User: The target is SWR1-complex protein 7 from Kluyveromyces.

Target sequence: MSTQNDSIALLLLQITLYHQQELAHADSSLSLDELLVEPIVDNTVVEKFTSHSMVQIYAPELAPLNIRSIKGLISDLFTNTNIQEPKNLITLANHYYSERLNYLQEEKIPELIQQMKDEYRKLAE

Starting nanobody, numbered sequentially along the chain: QVQLVESGGGLVQAGGSLKVSCAASGRTFDIDNMAWFRQAPGKEREFVSGINRNGRAYYADSVKGRFTISRDNTKNTVSLQMDSLKPEDTAVYYCAAIPNYGFFVSTEDIFKYWGQGTQVTVSS

Co-folded model of the target and the binder:
């Protein structure tokens, strides 16, 4: 019943990616290139994701997930996302961003247009 | 909202075949991923196989090549054909389902809807 193709994958990837950038900036021993492939998932990622309004509103069943489950979600994203580019947080996020755009263009916008046409027809009667 | 009901479990000899099925009812439009998990006595529940709305199938390494998952979206059913069964396949098999999050998930803690389970027993 969501009004958008739940962008949970993109949200988790963006939160995780931003956190890796912060970690690499604060600790020169951490390589961002390595973190993009094997990200550090700590309580900061978990809290930002589970408390996010998108999760609270559209996927409330995910709000009580612990760090083990969030790590599992990220692992599933790496394992199960089918893309041609080498997989890292950036290429995965770009994939889901493109999937979201395609959903809006091919399915959601045409659905809304048809709803408007149907409502307009009812008003003309 | 969504109810899942498994069927088709039973007793079979090693090397044999069995098919388990899961029917979804209720507000099934929200369902994207459907999956089978299994739990053997004294073990943690583990992912077996799953299938997304588009029909793409996923398998645990331990069953790949022996099990085939299929989905009928008009009947909201998923089936797991289990061939070349081994005693270690003995478990309660659970059907599970998850809303559309945009990708396939095999982490059990994320699955929202669960069936009651059906027993599969493989004798030596």
């Amino acid at each position: 019943m969501s009004t958008q193709n739940d962008s949970i994958a993109l949200l988790l990837l963006q939160i995780t990616l931003y956190h890796q950038q912060e970690l690499a900036h604060a600790d020169s021993s951490l390589s961002l290139d390595e973190l993009l492939v094997e990200p550090i998932v700590d309580n900061t990622v978990v809290e930002k994701f589970t408390s996010h309004s998108m999760v609270q509103i559209y996927a409330p069943e995910l709000a009580p997930l612990n760090i083990r489950s969030i790590k599992g979600l990220i692992s599933d994203l790496f394992t199960n996302t089918n893309i041609q580019e080498p997989k890292n947080l950036i290429t995965l996020a770009n994939h889901y961003y493109s999937e979201r755009l395609n959903y809006l263009q091919e399915e959601k916008i045409p659905e809304l247009i048809q709803q408007m046409k149907d409502e307009y027809r009812k008003l003309a009667e | 909202q969504v109810q899942l009901v498994e069927s088709g479990g039973g007793l079979v000899q090693a090397g044999g075949s069995l098919k388990v099925s899961c029917a979804a009812s209720g507000r099934t439009f929200d369902i994207d991923n459907m999956a089978w998990f299994r739990q053997a006595p004294g073990k943690e529940r583990e992912f077996v196989s799953g299938i997304n709305r588009n029909g793409r199938a996923y398998y645990a390494d331990s069953v790949k090549g022996r099990f085939t998952i299929s989905r009928d979206n008009t009947k909201n059913t998923v089936s797991l054909q289990m061939d070349s069964l081994k005693p270690e396949d003995t478990a309660v098999y659970y059907c599970a389902a998850i809303p559309n999050y945009g990708f396939f998930v095999s982490t059990e803690d994320i699955f929202k809807y669960w069936g009651q389970g059906t027993q599969v027993t493989v004798s030596s």

Every structure and binding outcome here is computed rather than measured.

Binder Phe104, in CDR3, rests against target Asn80 and hydrogen-bonds to it through the backbone. Would p.Phe104Thr improve the design?

Model: No, it is a predicted setback. The variant has no reliable placement on the target. Threonine keeps the backbone bonding groups but probably covers Asn80 less well than a phenyl ring.

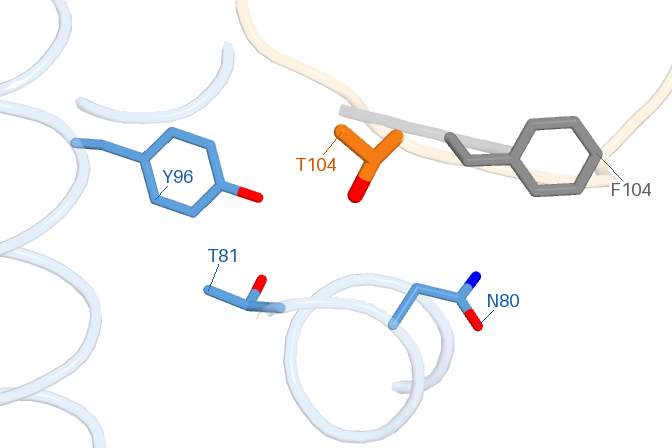
p.Phe104Thr near target Asn80, Thr81 and Tyr96, with the old side chain gray, the new one orange and target residues blue. Each close-up shows one of several predicted models, with close polar atoms joined by dashes; the text follows the consensus of the predictions, so the two can differ.

User: Binder Asp109 forms a salt bridge with target Arg68 and a hydrogen bond with Ser69. How would p.Asp109Glu fare?

Model: Likely on par with the parent, which is retained. The longer glutamate loses both bonds and only grazes target Leu65 and Ser69, while binder Arg56 gains a hydrogen bond to target Asn82. The salt bridge may therefore contribute little.

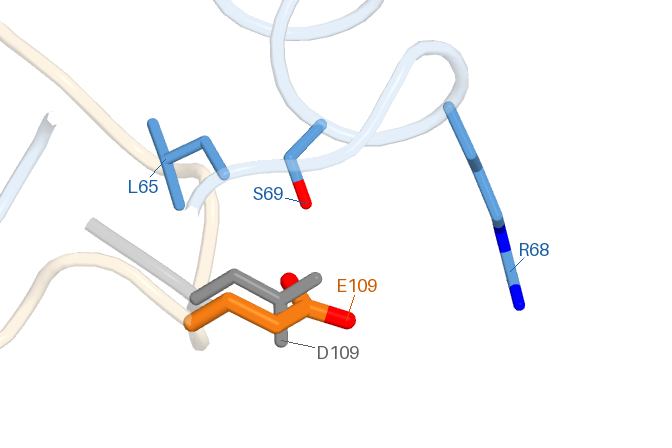
p.Asp109Glu near target Leu65, Arg68 and Ser69.

User: Binder Phe103 nestles among target Ala9, Leu73, Asp76, Leu77 and Tyr96. Is complex formation favoured or disfavoured by p.Phe103Asn?

Model: Disfavoured, in the prediction, and no dependable binding mode emerges. A small polar amide presumably fills this largely hydrophobic pocket poorly.

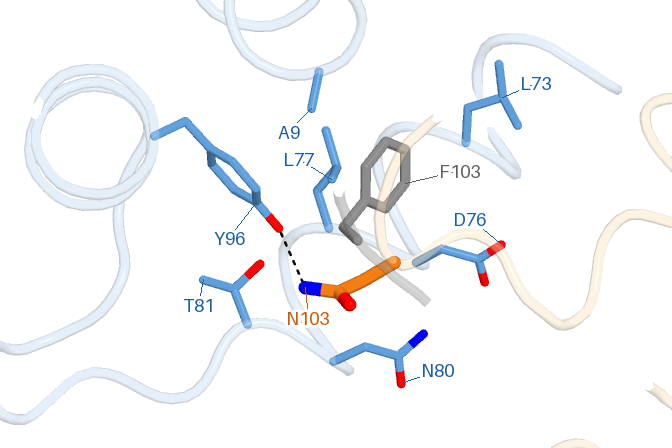
p.Phe103Asn with target residues including Ala9, Leu73, Leu77 and Tyr96.

User: Would you expect p.Phe104Trp, replacing the ring that lies on target Asn80, to destabilise the complex?

Model: Yes, the complex is likely destabilised, and its arrangement becomes uncertain. With threonine also worse, the position seems to prefer phenylalanine's size and shape over a smaller residue or a larger ring.

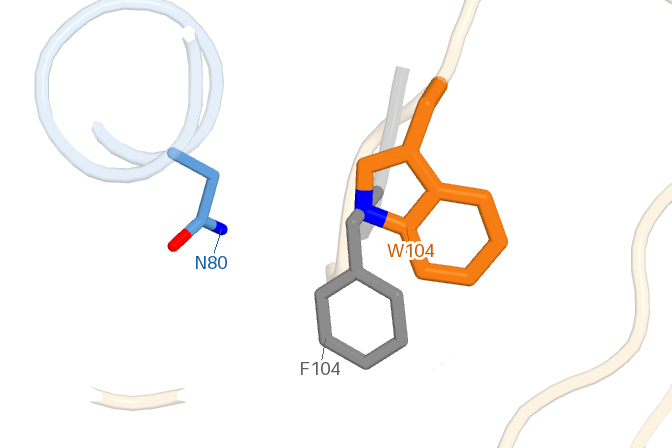
p.Phe104Trp beside target Asn80.

User: Binder Thr107 sits against target Gly72, hydrogen-bonds to its backbone, and bonds to Asp76 through both side chain and backbone. Does p.Thr107Ala lose affinity?

Model: Yes, affinity is predicted to fall. The variant finds no convincing position, plausibly because alanine lacks the hydroxyl that ties this part of CDR3 to the target helix.

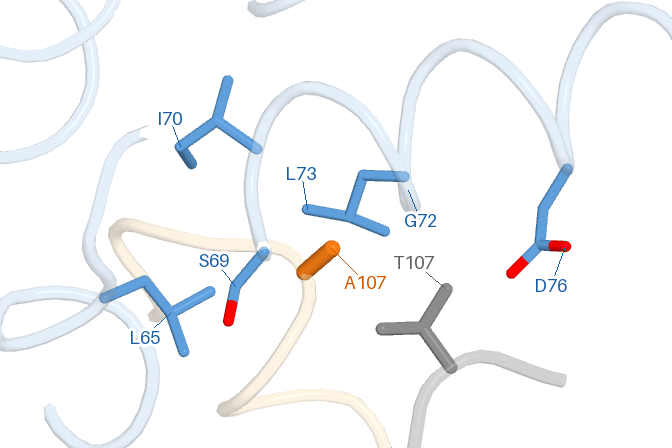
p.Thr107Ala overlaid on the parent's pose, near target Gly72, Leu73 and Asp76.

User: Binder Ser106 also hydrogen-bonds to target Asp76 through side chain and backbone. Would swapping the parent for p.Ser106Lys be an improvement?

Model: No, the prediction is a step back, with the docking unresolved. Lysine complements aspartate in charge, but its long chain probably cannot reproduce serine's short-range bond.

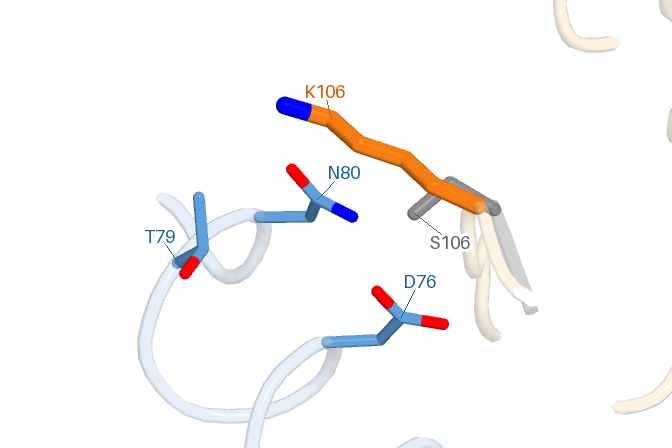
p.Ser106Lys overlaid on the parent's pose, near target Asp76, Thr79 and Asn80.

User: In CDR2, binder Arg56 leans on target Asn82. How would a binder carrying p.Arg56Gly compare?

Model: Likely worse than the parent, with no well-defined complex. Glycine removes the contact and may also loosen the loop; the two effects cannot be separated here.

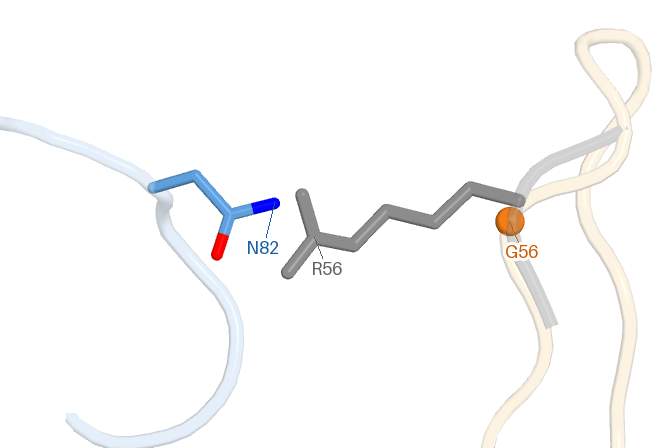
p.Arg56Gly beside target Asn82.

User: Does p.Ser106Asp, replacing the hydroxyl bonded to target Asp76, favour or disfavour complex formation?

Model: It is predicted to disfavour it, and the binder's placement is unreliable. A carboxylate likely repels Asp76. Since lysine also does worse, losing the small hydrogen-bond donor may be the shared problem.

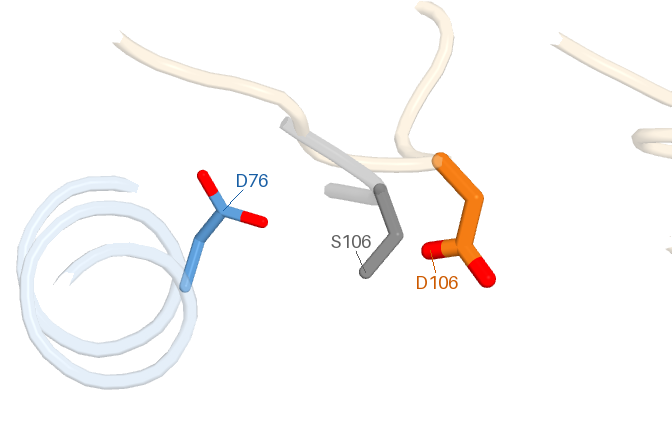
p.Ser106Asp beside target Asp76.

User: Binder Tyr101 contacts target Ile8 and Leu62 and hydrogen-bonds to Glu61. Would p.Tyr101Lys destabilise the complex?

Model: Yes, the modelled complex is less stable and has no trustworthy geometry. Lysine could pair with Glu61, but probably cannot replace the ring's broad contact with the hydrophobic residues.

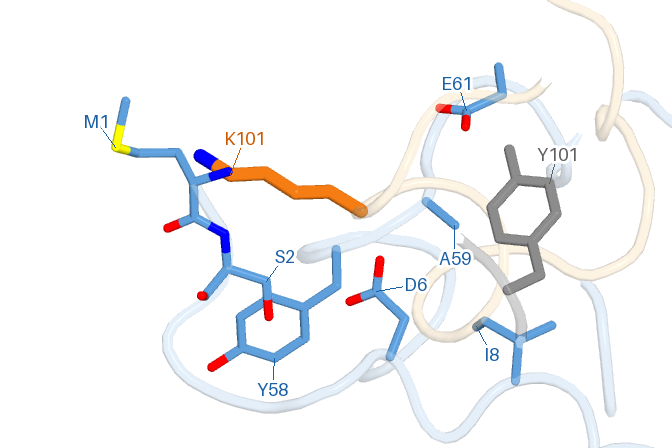
p.Tyr101Lys overlaid on the parent's pose, with target residues including Asp6, Ile8 and Glu61.

User: Does p.Thr107Tyr, at the residue bonded to target Gly72 and Asp76, cost affinity?

Model: Yes, a loss is expected, and no clear binding mode appears. Tyrosine has a hydroxyl, but at the far end of a bulky ring. Together with alanine, this suggests the site needs a hydroxyl close to the backbone.

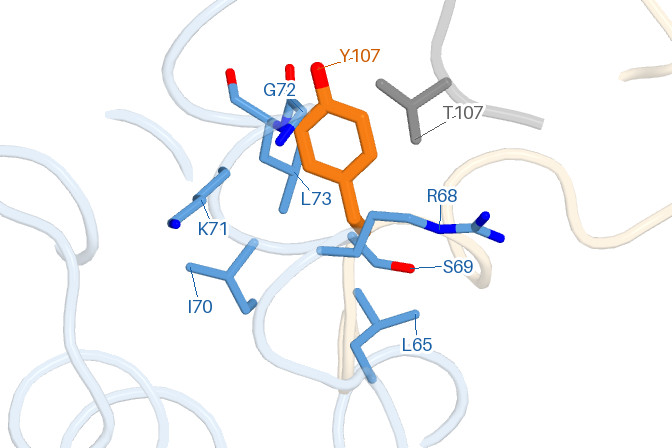
p.Thr107Tyr overlaid on the parent's pose, near target Ser69, Gly72 and Leu73.

User: Would p.Phe103Met, in the pocket lined by target Ala9, Leu73, Leu77 and Tyr96, improve on the parent?

Model: No, it is a computed setback, again without a settled pose. Methionine is hydrophobic yet does worse, as asparagine does, so the pocket appears to reward a flat, rigid ring.

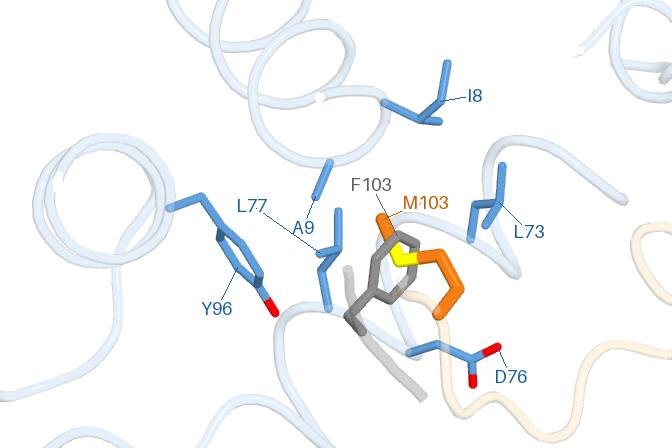
p.Phe103Met overlaid on the parent's pose, with target residues including Ala9, Leu73, Leu77 and Tyr96.

User: Were p.Ser106Tyr to replace the serine bonded to target Asp76, how would the binder fare?

Model: Likely worse, and its position on the target is left in doubt. Like lysine and aspartate, tyrosine probably cannot put a donor where serine does.

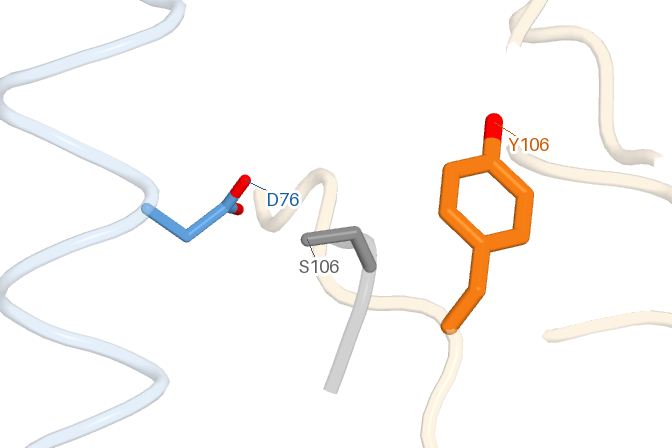
p.Ser106Tyr beside target Asp76.

User: Binder Asn100 only brushes target Asn5. Is complex formation favoured or disfavoured by p.Asn100Arg?

Model: It is predicted to be disfavoured, with no credible docking. So light a contact does not explain the result, though arginine might disturb the shape of CDR3.

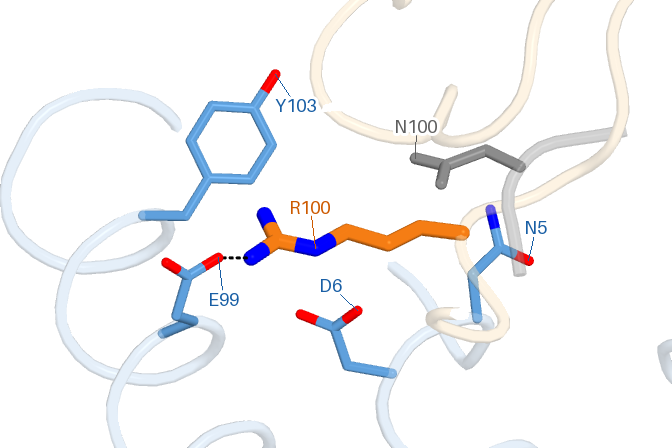
p.Asn100Arg near target Asn5, Asp6, Glu99 and Tyr103.

User: Would you expect p.Asp109Thr, replacing the aspartate bonded to target Arg68 and Ser69, to destabilise the complex?

Model: No, it is predicted to be greatly stabilised, and this variant becomes the parent. Threonine gives up the salt bridge but keeps a hydrogen bond to Ser69. Since glutamate brings no gain, a short, neutral polar residue seems to suit this spot better than an acid, perhaps because it costs less to shield from water.

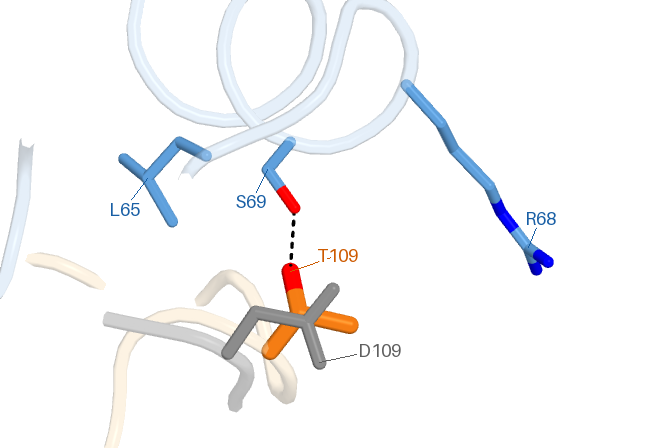
p.Asp109Thr near target Leu65, Arg68 and Ser69.

User: Binder Phe111 has no persistent contact with the target. Does adding p.Phe111Tyr lose affinity?

Model: No, it gains predicted affinity, and the new parent carries both Thr109 and Tyr111. Tyrosine makes no lasting target contact either, so contacts do not explain the gain. Its hydroxyl might help support the loop.

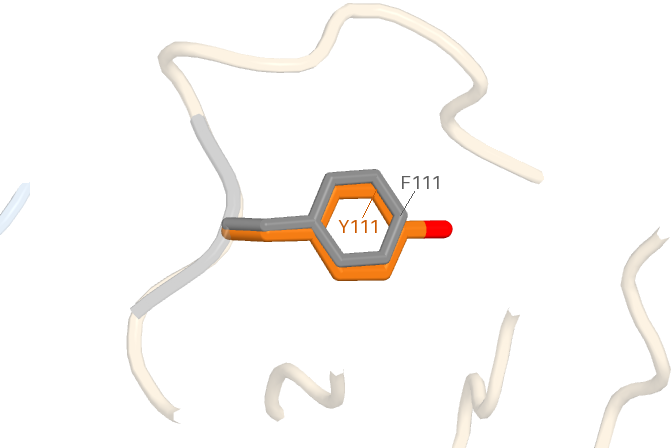
p.Phe111Tyr, with no target residue close enough to draw.

User: In this parent, binder Tyr101 lies against target Glu61 and Leu62 and hydrogen-bonds to Glu61. Would p.Tyr101Val improve it?

Model: No, it is a large predicted setback. Valine still touches Leu62 and gains a backbone hydrogen bond to target Asn5, but loses Glu61.

The surrounding contacts shift too. Binder Pro99 meets target Glu61, binder Ile110 meets target Ser69, and binder Asn100 trades its backbone bond to target Asn5 for a bond to the backbone of target Tyr58. Binder Tyr58 leaves target Asn80, and binder Phe103 loses touch with target Asp76. As with lysine, the likely lesson is that this site needs both tyrosine's ring and its hydroxyl.

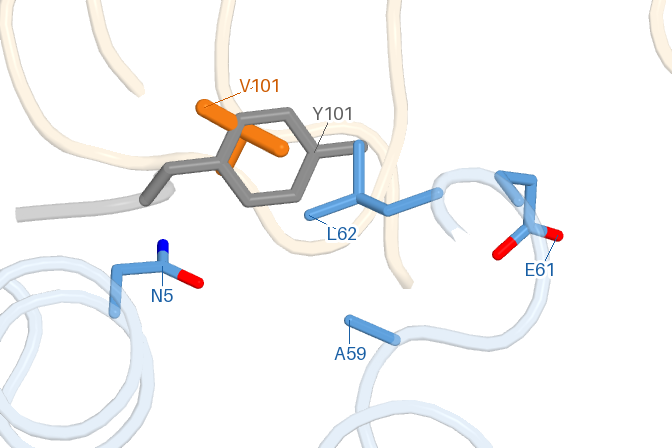
p.Tyr101Val near target Asn5, Ala59, Glu61 and Leu62.

User: Which design is best overall, and what does this target want from a binder?

Model: The design with p.Asp109Thr and p.Phe111Tyr is predicted to bind far better than the start, though its modelled interface is only moderately certain.

Its sequence: QVQLVESGGGLVQAGGSLKVSCAASGRTFDIDNMAWFRQAPGKEREFVSGINRNGRAYYADSVKGRFTISRDNTKNTVSLQMDSLKPEDTAVYYCAAIPNYGFFVSTETIYKYWGQGTQVTVSS

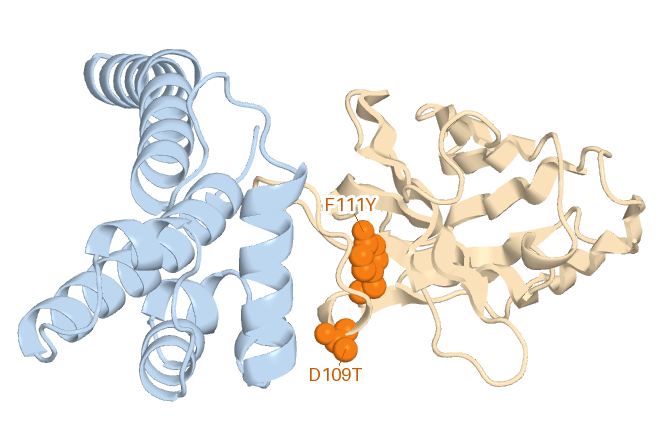
The final complex, with the target pale blue, the binder pale orange and the substituted side chains as orange spheres.

CDR3 carries most of the interface. The predictions favour three aromatic binder residues there: Phe103 in the pocket around target Leu73, Leu77 and Tyr96, Phe104 on Asn80, and Tyr101 against Glu61 and Leu62. They also favour small hydroxyl side chains along the target helix, with binder Ser106 and Thr107 holding Asp76 and Thr109 bonding to Ser69.

Binder Val105 and Ile110 add hydrophobic contact with target Leu73, and binder Tyr58 touches Asn80, though none of these is varied. Binder Asn100 and Arg56 are worth keeping, and tyrosine is preferred at 111.

The predictions argue against replacing the three aromatic anchors, putting bulk or charge at 106, removing or displacing the hydroxyl at 107, and keeping an acid at 109 merely for its salt bridge.